How does an antibody hold a surface where positive charges, negative charges and greasy side chains lie close together? Charged groups need partners to replace the water they lose, while nonpolar ones need a close fit. That was the problem posed by a patch of helices and loops on the Streptomyces small ribosomal subunit protein bS18.

Target sequence: MPRRQIPHKPLKSRPNPLDTAGITYIDYKDTDLLRKFISDRGKIRSRRVTRVSAQQQRQLATAIKNAREMALLPHGPR

Starting antibody Fv: VH: EVTLKESGPALVKPTQTLTLTCTFSGFSLSTKGAVVGWIRQPPGKALEWLANIYYKDFKLYNPSLKNRLTISKDTSKNQVVLTMTNMDPVDTATYYCARIEDLYLTVWGQGTMVTVSS VL: DIQMTQSPSSLSASVGDRVTITCLASEDVYKDVAWYQQKPGKAPKLLIWAADNLESGVPSRFSGSGSGTDYTLTISSLQPEDFATYYCQQYRFSKTTFGGGTKVEIK

Co-folded model of the target and the binder:
């Protein structure tokens, strides 16, 4: 495995979890992945919490919507 | 009113393949969001989830058993079929099919007892 | 795998008693917990979904509560028809799992 990179600037930010895991395609059928980005009320967590890119956030939101339409996830807040 | 009923053999010999049919009414697996699942319960023991099939023919299996399970559907007949290979006496159980809504089991069939014995 | 540890495994109670059954998840299941009642020789019946939502047609003496890893089913005043085995289920993770059951018996 490659050596862990040390940030050039000690910021409050954490590594992007999708990039760290090497995930380039967000599959709506992988509900265990999707649930890591969903709150207990069923909403996608904010980008401050998810720490993914703006593009990845949109991909997550689409995948979650698709998973709900496919009945792989429950519907959102009640 | 939604109902489900399991059918299949009551007795299976070890190593044989079990085939169970769930026939349901009051909903269709072509309806968006429809899900049917299979659950088993050995006598006097806890429930164990086996498999789900979805309106889009997506399937999900219990990873502990997935090498032995196949689920399919015939939407026109309102039927779901579960096949389980290489049966063993530890597989003796009541087998249920159920309607799933929002991932929990809202309506259960009456169950069918399957005994695996020489 | 998420373990659902139910306690007690059995209890004896009298009609009118308040009964509390607990289910401990091995990690946070975010209120994605259902409770089922099963009478001998019968299929389970849904009582509670999403930890604290009463299923239509279920008597109001049944209630659910909890969050995180700790979940509780309560019967406020036990009735003769409530002597049964009760199961919790987590459906947060793709491999849905059930608790071991709690048998409620006549004292």
């Amino acid at each position: 495995m490659p050596r862990r990179q040390i940030p050039h600037k000690p910021l409050k930010s954490r590594p992007n979890p999708l990039d760290t895991a090497g995930i380039t395609y967000i599959d709506y059928k992988d509900t265990d992945l999707l649930r890591k980005f969903i709150s207990d009320r069923g909403k996608i967590r904010s980008r401050r919490v998810t720490r993914v890119s703006a593009q990845q956030q949109r991909q997550l939101a689409t995948a979650i919507k698709n998973a709900r339409e496919m009945a792989l996830l429950p519907h959102g807040p009640r | 009113e939604v109902t489900l009923k399991e059918s299949g053999p009551a007795l299976v010999k070890p190593t044989q393949t079990l085939t169970l049919t769930c026939t349901f009414s009051g909903f269709s697996l072509s309806t968006k969001g429809a899900v049917v699942g299979w659950i088993r319960q050995p006598p006097g023991k806890a429930l164990e989830w086996l498999a789900n099939i979805y309106y889009k023919d997506f399937k999900l299996y219990n990873p502990s058993l997935k090498n032995r399970l196949t689920i399919s559907k015939d939407t026109s007949k309102n039927q779901v079929v579960l096949t389980m290979t290489n049966m063993d006496p530890v597989d003796t159980a009541t087998y249920y099919c159920a309607r799933i809504e929002d991932l929990y089991l809202t309506v259960w069939g009456q169950g069918t007892m399957v005994t695996v014995s020489s | 795998d998420i373990q659902m540890t139910q306690s007690p495994s059995s209890l004896s109670a009298s009609v009118g008693d308040r009964v509390t059954i607990t289910c401990l998840a091995s990690e946070d299941v975010y209120k994605d917990v259902a409770w089922y009642q099963q009478k001998p020789g019968k299929a389970p019946k849904l009582l509670i979904w999403a930890a604290d939502n009463l299923e239509s047609g279920v008597p109001s003496r049944f209630s659910g509560s909890g969050s995180g890893t700790d979940y509780t089913l309560t019967i406020s005043s036990l009735q003769p028809e409530d002597f049964a085995t009760y199961y919790c289920q987590q459906y947060r993770f793709s491999k849905t799992t059930f608790g071991g059951g709690t048998k409620v018996e006549i004292k």

All structures and effects here are a model's predictions, plausible but never verified by experiment. H: and L: mark the antibody's heavy and light chains, each numbered sequentially, and residues without a prefix belong to the target.

## Mutant 1: both CDR3 loops

We begin with H:p.Leu103Trp/L:p.Arg92Glu. H:Leu103 had rested against Pro74, while L:Arg92 lay along Arg35 and hydrogen-bonded to it and to the Ile38 backbone. The predicted effect was negative, so the starting antibody remained the working design. No reliable binding geometry emerged, and the added bulk and reversed charge could not be judged separately.

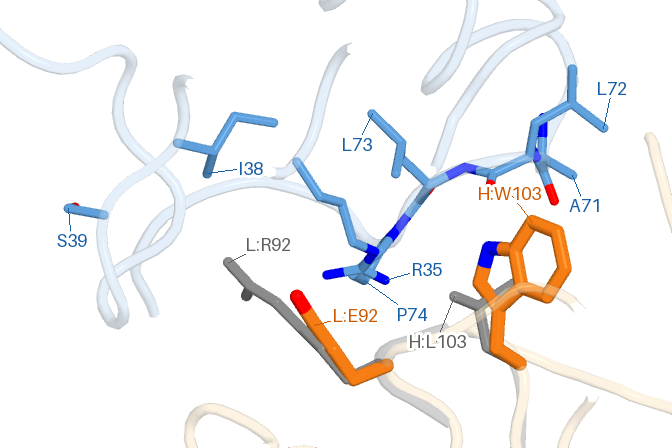
L:p.Arg92Glu/H:p.Leu103Trp is overlaid on the earlier pose near Arg35, Ile38 and Pro74, with old side chains gray, new ones orange and target residues blue. The close-ups each come from a single predicted structure, whose polar contacts are dashed; the text counts only contacts that most of the models share.

## Mutant 2: acid length in CDR-L1

L:p.Asp32Glu lengthened a side chain that formed a salt bridge with Arg35. Predicted affinity increased, and this became the working design. Glutamate made the same bridge, its extra methylene perhaps allowing a more comfortable approach.

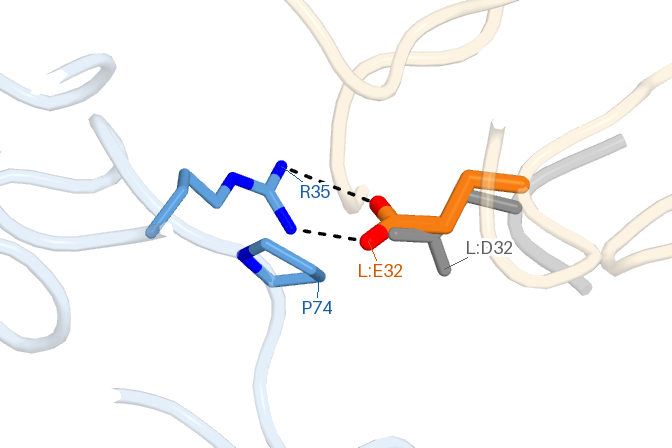
L:p.Asp32Glu is shown with Arg35 and Pro74.

## Mutant 3: charge in CDR-L3

L:Arg92 hydrogen-bonded to Arg35 despite their shared positive charge, and L:p.Arg92Asp put an acid in its place. Predicted affinity decreased sharply, and the mutation was dropped. The model could not place this antibody with confidence. A short carboxylate probably could not replace the packing of a long side chain, however attractive its charge.

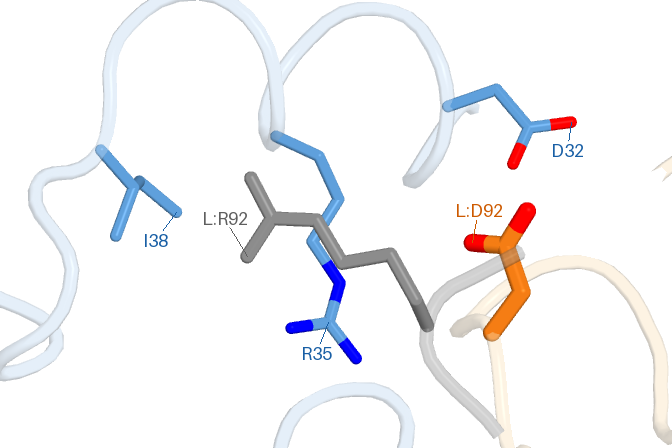
L:p.Arg92Asp is laid onto the earlier pose beside the target's Asp32, Arg35 and Ile38.

## Mutant 4: size in CDR-H2

H:p.Tyr55Val replaced a tyrosine that leaned on Met70 and hydrogen-bonded to the Glu69 backbone. The predicted effect was strongly negative, so tyrosine stayed. The complex became uncertain, plausibly because valine had neither the reach nor the polar group for those two jobs.

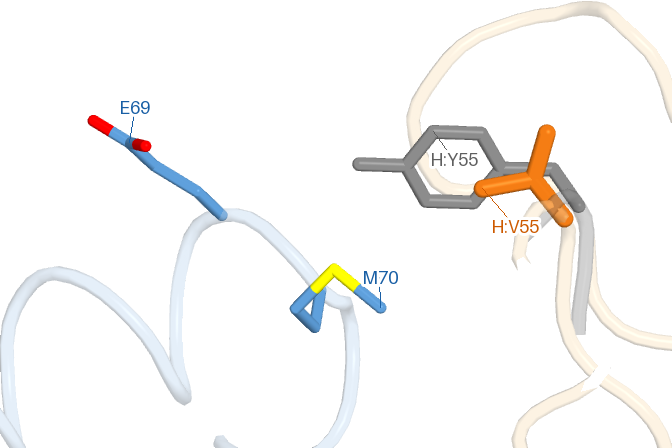
H:p.Tyr55Val is superimposed on the earlier pose with Glu69 and Met70.

## Mutant 5: a polar ring in CDR-L3

L:p.Phe93His altered a ring that only grazed the target's Asp32. Predicted affinity was essentially unchanged, and phenylalanine was retained. Histidine pressed against that aspartate and hydrogen-bonded to it, but the bond may only have repaid the cost of displacing water.

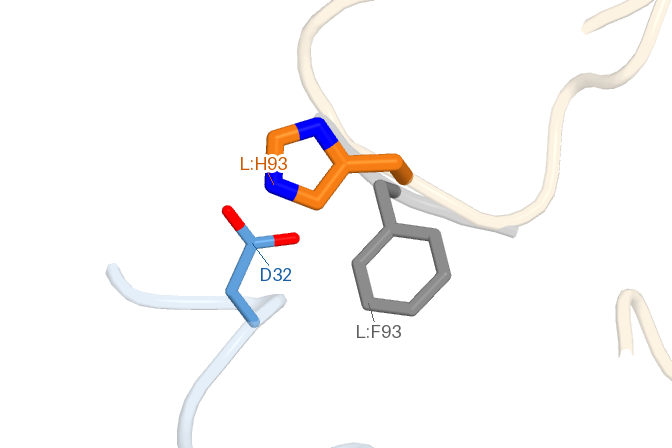
L:p.Phe93His appears beside the target's Asp32.

## Mutant 6: an amide in CDR-L1

L:p.Glu32Gln neutralized the salt-bridge partner of Arg35. A large decrease in predicted affinity followed, and glutamate stayed. No dependable pose was found. Since the two side chains are nearly the same size, the lost charge was the likely cause.

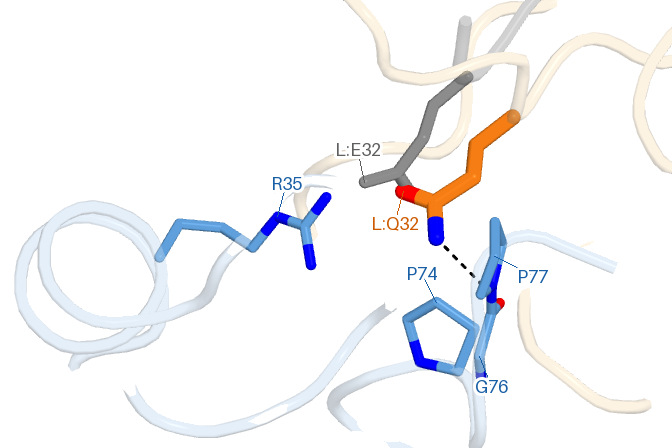
L:p.Glu32Gln is shown with Arg35, Pro74, Gly76 and Pro77.

## Mutant 7: an aromatic in CDR-L3

L:p.Arg92Tyr exchanged the arginine lying against Arg35 for a neutral ring. The predicted effect was positive, and the mutation joined the working design. Tyrosine preserved the packing and the hydrogen bond from its own backbone to Arg35, while H:Leu103 gained contact with Leu72. The ring probably gave Arg35 a broad surface to rest on without electrostatic repulsion.

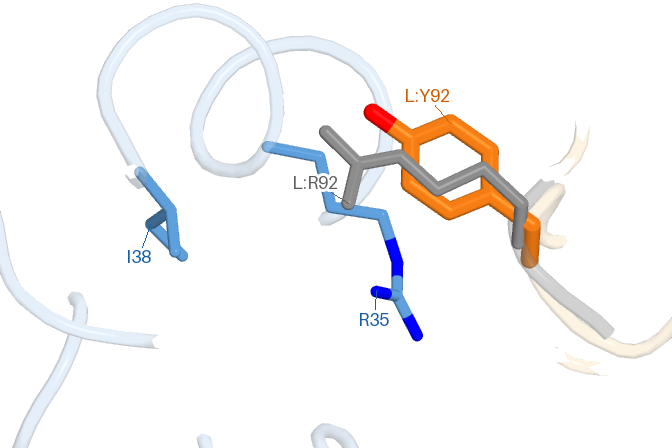
L:p.Arg92Tyr appears with Arg35 and Ile38.

## Mutant 8: CDR-H1 and CDR-H3

H:p.Lys32Tyr/H:p.Asp102Thr removed two charges. H:Lys32 had only brushed Glu69, whereas H:Asp102 sat against Pro74 and hydrogen-bonded to the His75 backbone. Predicted affinity decreased steeply, and neither mutation was kept. The binding geometry was unresolved. Disturbing the aspartate's bond could have been responsible, but neither change was tested alone.

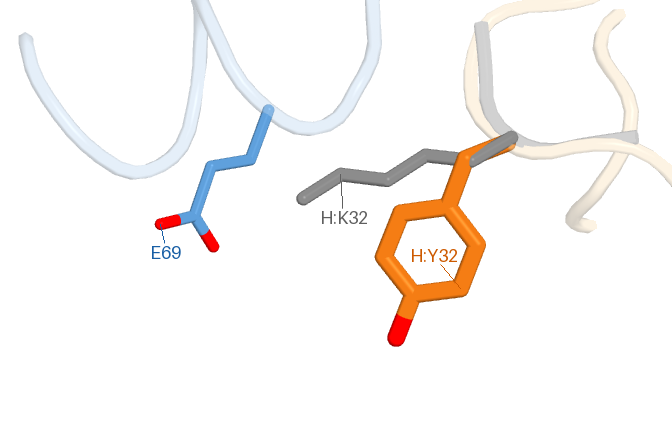
H:p.Lys32Tyr is overlaid on the earlier pose near Glu69.

## Mutant 9: a hydroxyl in CDR-H2

H:p.Tyr54Phe took just the hydroxyl from a ring nestled against Ala71 and Leu72. The predicted effect was strongly negative, leaving the working design as it was. The model settled on no convincing complex. The earlier contacts did not explain this, since phenylalanine might have been expected to pack similarly.

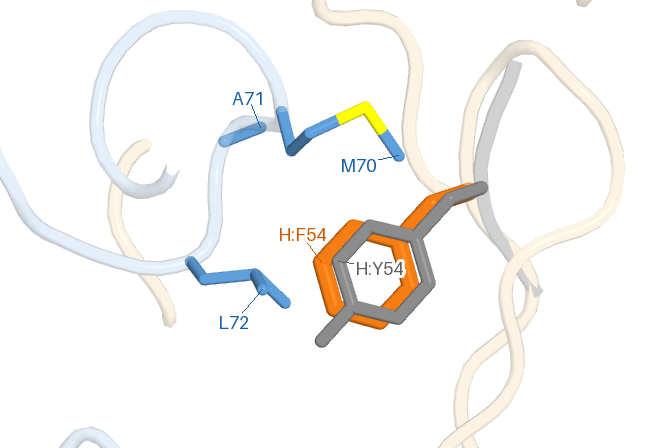
H:p.Tyr54Phe is laid onto the earlier pose with Met70, Ala71 and Leu72.

## Mutant 10: CDR-L1 and the framework

L:p.Glu32Tyr/L:p.Trp49Asp replaced both the acid paired with Arg35 and a framework tryptophan touching Pro77 and Arg78. Predicted affinity decreased greatly, and the pair was discarded. New contacts could not be assigned reliably. Losing the salt bridge, the broad indole surface or both may have caused the decline.

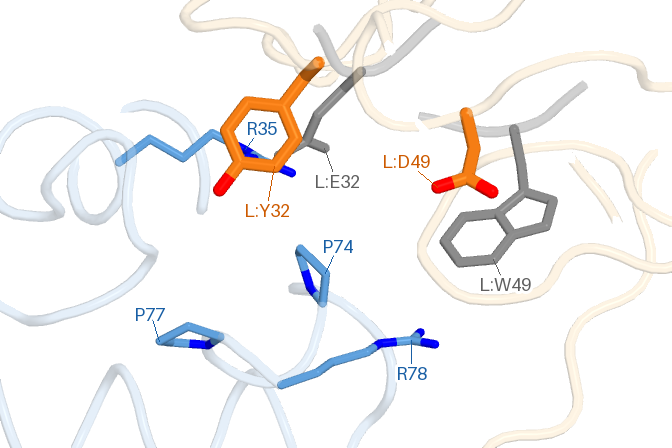
L:p.Glu32Tyr/L:p.Trp49Asp is shown with Arg35, Pro74, Pro77 and Arg78.

## Mutant 11: CDR-H2 and CDR-L1

H:p.Leu60Arg/L:p.Glu32Asp changed a leucine with no consistent target contact and shortened the acid bridging to Arg35. Together they increased predicted affinity, and both were carried forward. H:Arg60 hydrogen-bonded to the Lys29 backbone and to Thr31, against which it also packed, while L:Asp32 maintained the salt bridge. Because aspartate had earlier fared less well than glutamate, the arginine's reach was a tempting explanation, but no mutant isolated it.

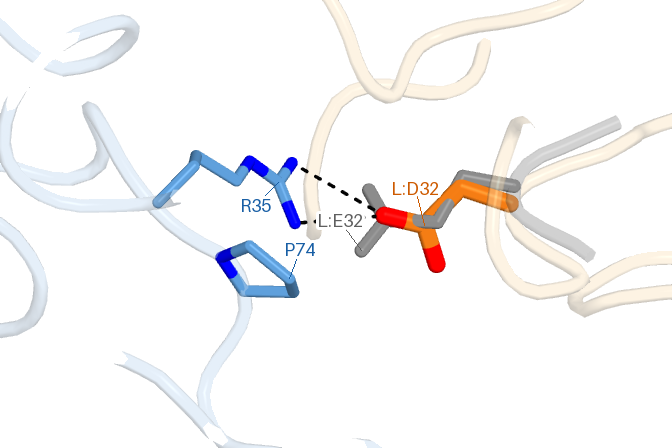
L:p.Glu32Asp appears with Arg35 and Pro74.

## Mutant 12: both CDR2 loops

H:p.Arg60Tyr/L:p.Asn53Asp replaced the arginine reaching Lys29 and Thr31, along with an asparagine that scarcely met Arg78. The predicted effect was large and negative, so both were rejected. No trustworthy pose remained. Tyrosine may have failed to reproduce the arginine's hydrogen bonds, though the new acid could also have contributed.

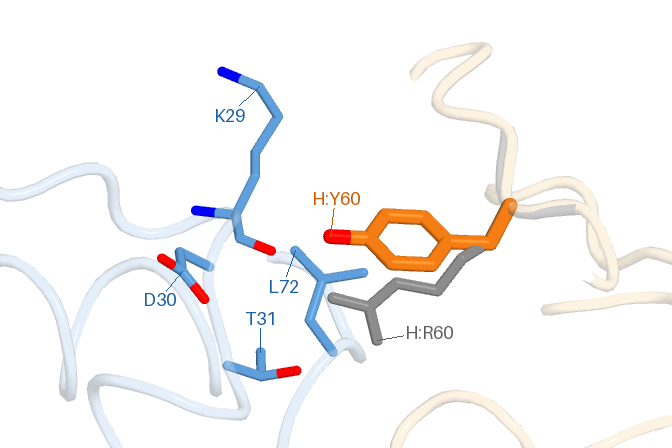
H:p.Arg60Tyr is superimposed on the earlier pose near Lys29, Asp30, Thr31 and Leu72.

## Mutant 13: a branched side chain in CDR-H2

H:p.Phe58Ile removed a ring that lay against Lys29 and Leu72. The predicted effect was roughly neutral, and the working design kept phenylalanine. Isoleucine touched Tyr28, Met70 and Leu72, and H:Arg60 also came to rest on Leu72. One hydrophobic arrangement apparently served about as well as the other.

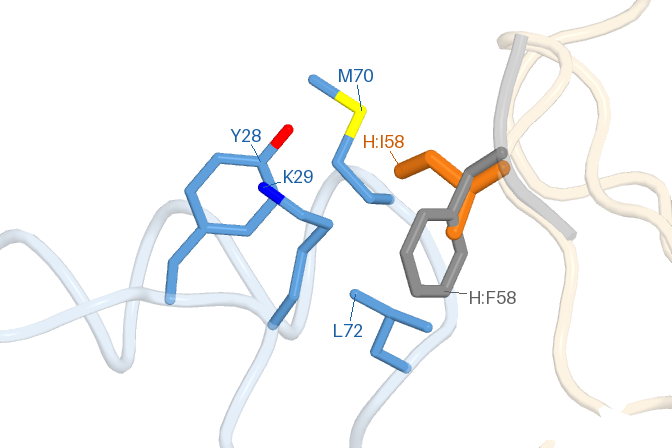
H:p.Phe58Ile is shown among Tyr28, Lys29, Met70 and Leu72.

## Mutant 14: an amide in CDR-L3

L:p.Tyr92Gln replaced the tyrosine that held Arg35 through packing and a backbone hydrogen bond. Predicted affinity decreased sharply, and tyrosine stayed. The antibody's placement became doubtful. Neutrality alone seemed insufficient here, suggesting that the ring's surface mattered.

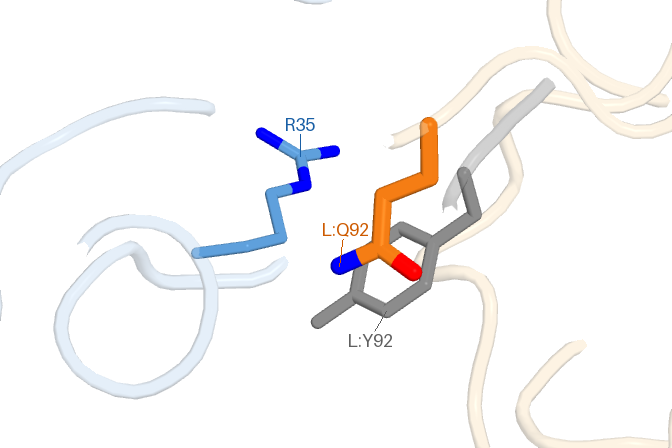
L:p.Tyr92Gln appears beside Arg35.

## Mutant 15: the neighbouring tyrosine

L:p.Tyr91Glu introduced an acid at a CDR-L3 position whose backbone hydrogen-bonded to Arg35. With a strongly negative predicted effect, it was set aside. The backbone bond survived, so target contacts offered no explanation. The ring may have supported the loop from within the antibody.

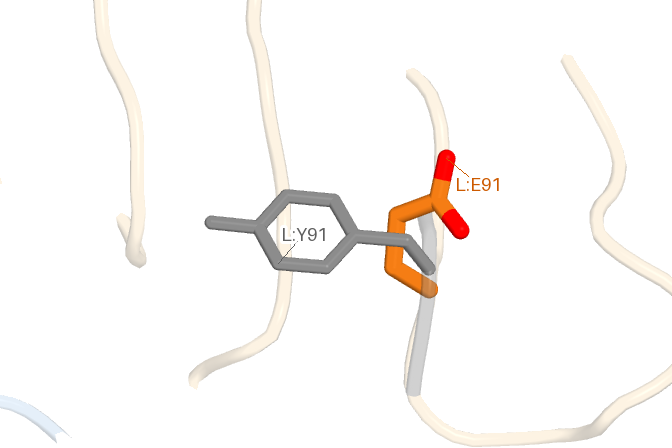
L:p.Tyr91Glu is shown with no target residue near enough to draw.

## Mutant 16: a base in CDR-L3

L:p.Tyr92Arg restored arginine where tyrosine had lain against Arg35. Predicted affinity decreased, and tyrosine was retained. Arginine kept the packing and backbone bond and added hydrogen bonds to the Arg35 and Ile38 backbones, but it brought positive charge near both Arg35 and Arg45. Repulsion probably outweighed the extra bonds.

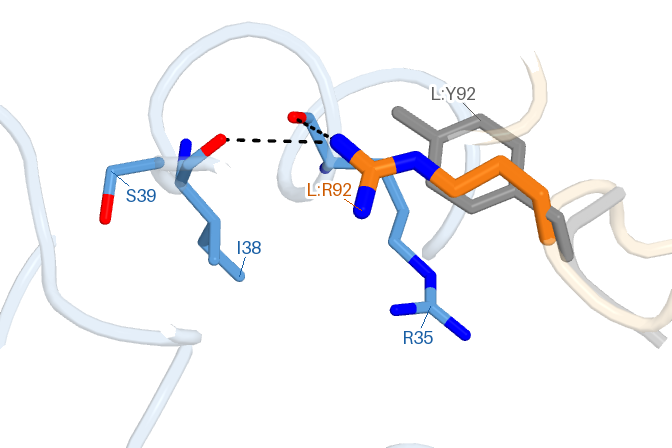
L:p.Tyr92Arg appears with Arg35, Ile38 and Ser39.

## What the predictions favored

The best design overall was mutant 11, which differed from the start by H:p.Leu60Arg/L:p.Arg92Tyr. Its predicted affinity was far higher than the starting antibody's, and its interface was modelled with moderate confidence.

Final sequences: VH: EVTLKESGPALVKPTQTLTLTCTFSGFSLSTKGAVVGWIRQPPGKALEWLANIYYKDFKRYNPSLKNRLTISKDTSKNQVVLTMTNMDPVDTATYYCARIEDLYLTVWGQGTMVTVSS VL: DIQMTQSPSSLSASVGDRVTITCLASEDVYKDVAWYQQKPGKAPKLLIWAADNLESGVPSRFSGSGSGTDYTLTISSLQPEDFATYYCQQYYFSKTTFGGGTKVEIK

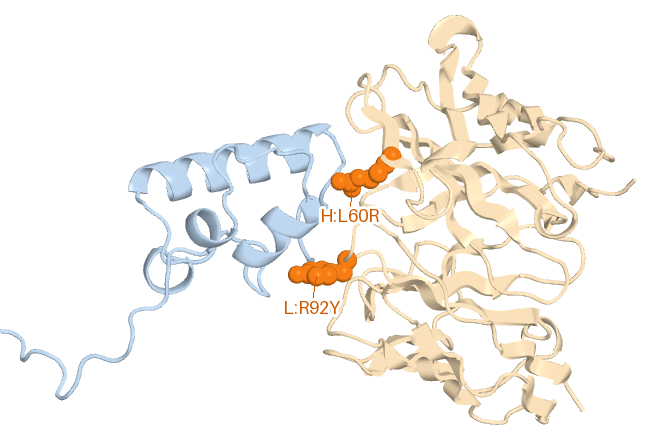
The whole final complex is shown with the target pale blue, the antibody pale orange and the side chains that differ from the start as orange spheres.

Around Arg35, the predictions favored an acid at L:32 and tyrosines at L:91 and L:92. Either acid formed the salt bridge, although glutamate did better in the only direct comparison. Along Glu69 to Leu72, they favored tyrosines at H:54 and H:55, while H:58 accepted either phenylalanine or isoleucine.

The evidence for H:Arg60 reaching Lys29 and Thr31 came only from paired mutations. The same caution applied to H:Lys32, which bridged to Glu69 in the final model, and to H:Asp102, H:Leu103 and L:Trp49 along the target's tail.

The changes to avoid, according to these predictions, were neutralizing L:32, trimming the CDR-H2 tyrosines, making L:91 acidic, and putting a charge or a small amide at L:92. For this target, an acid paired with Arg35 and an aromatic surface beside it appeared to matter more than simply adding hydrogen bonds.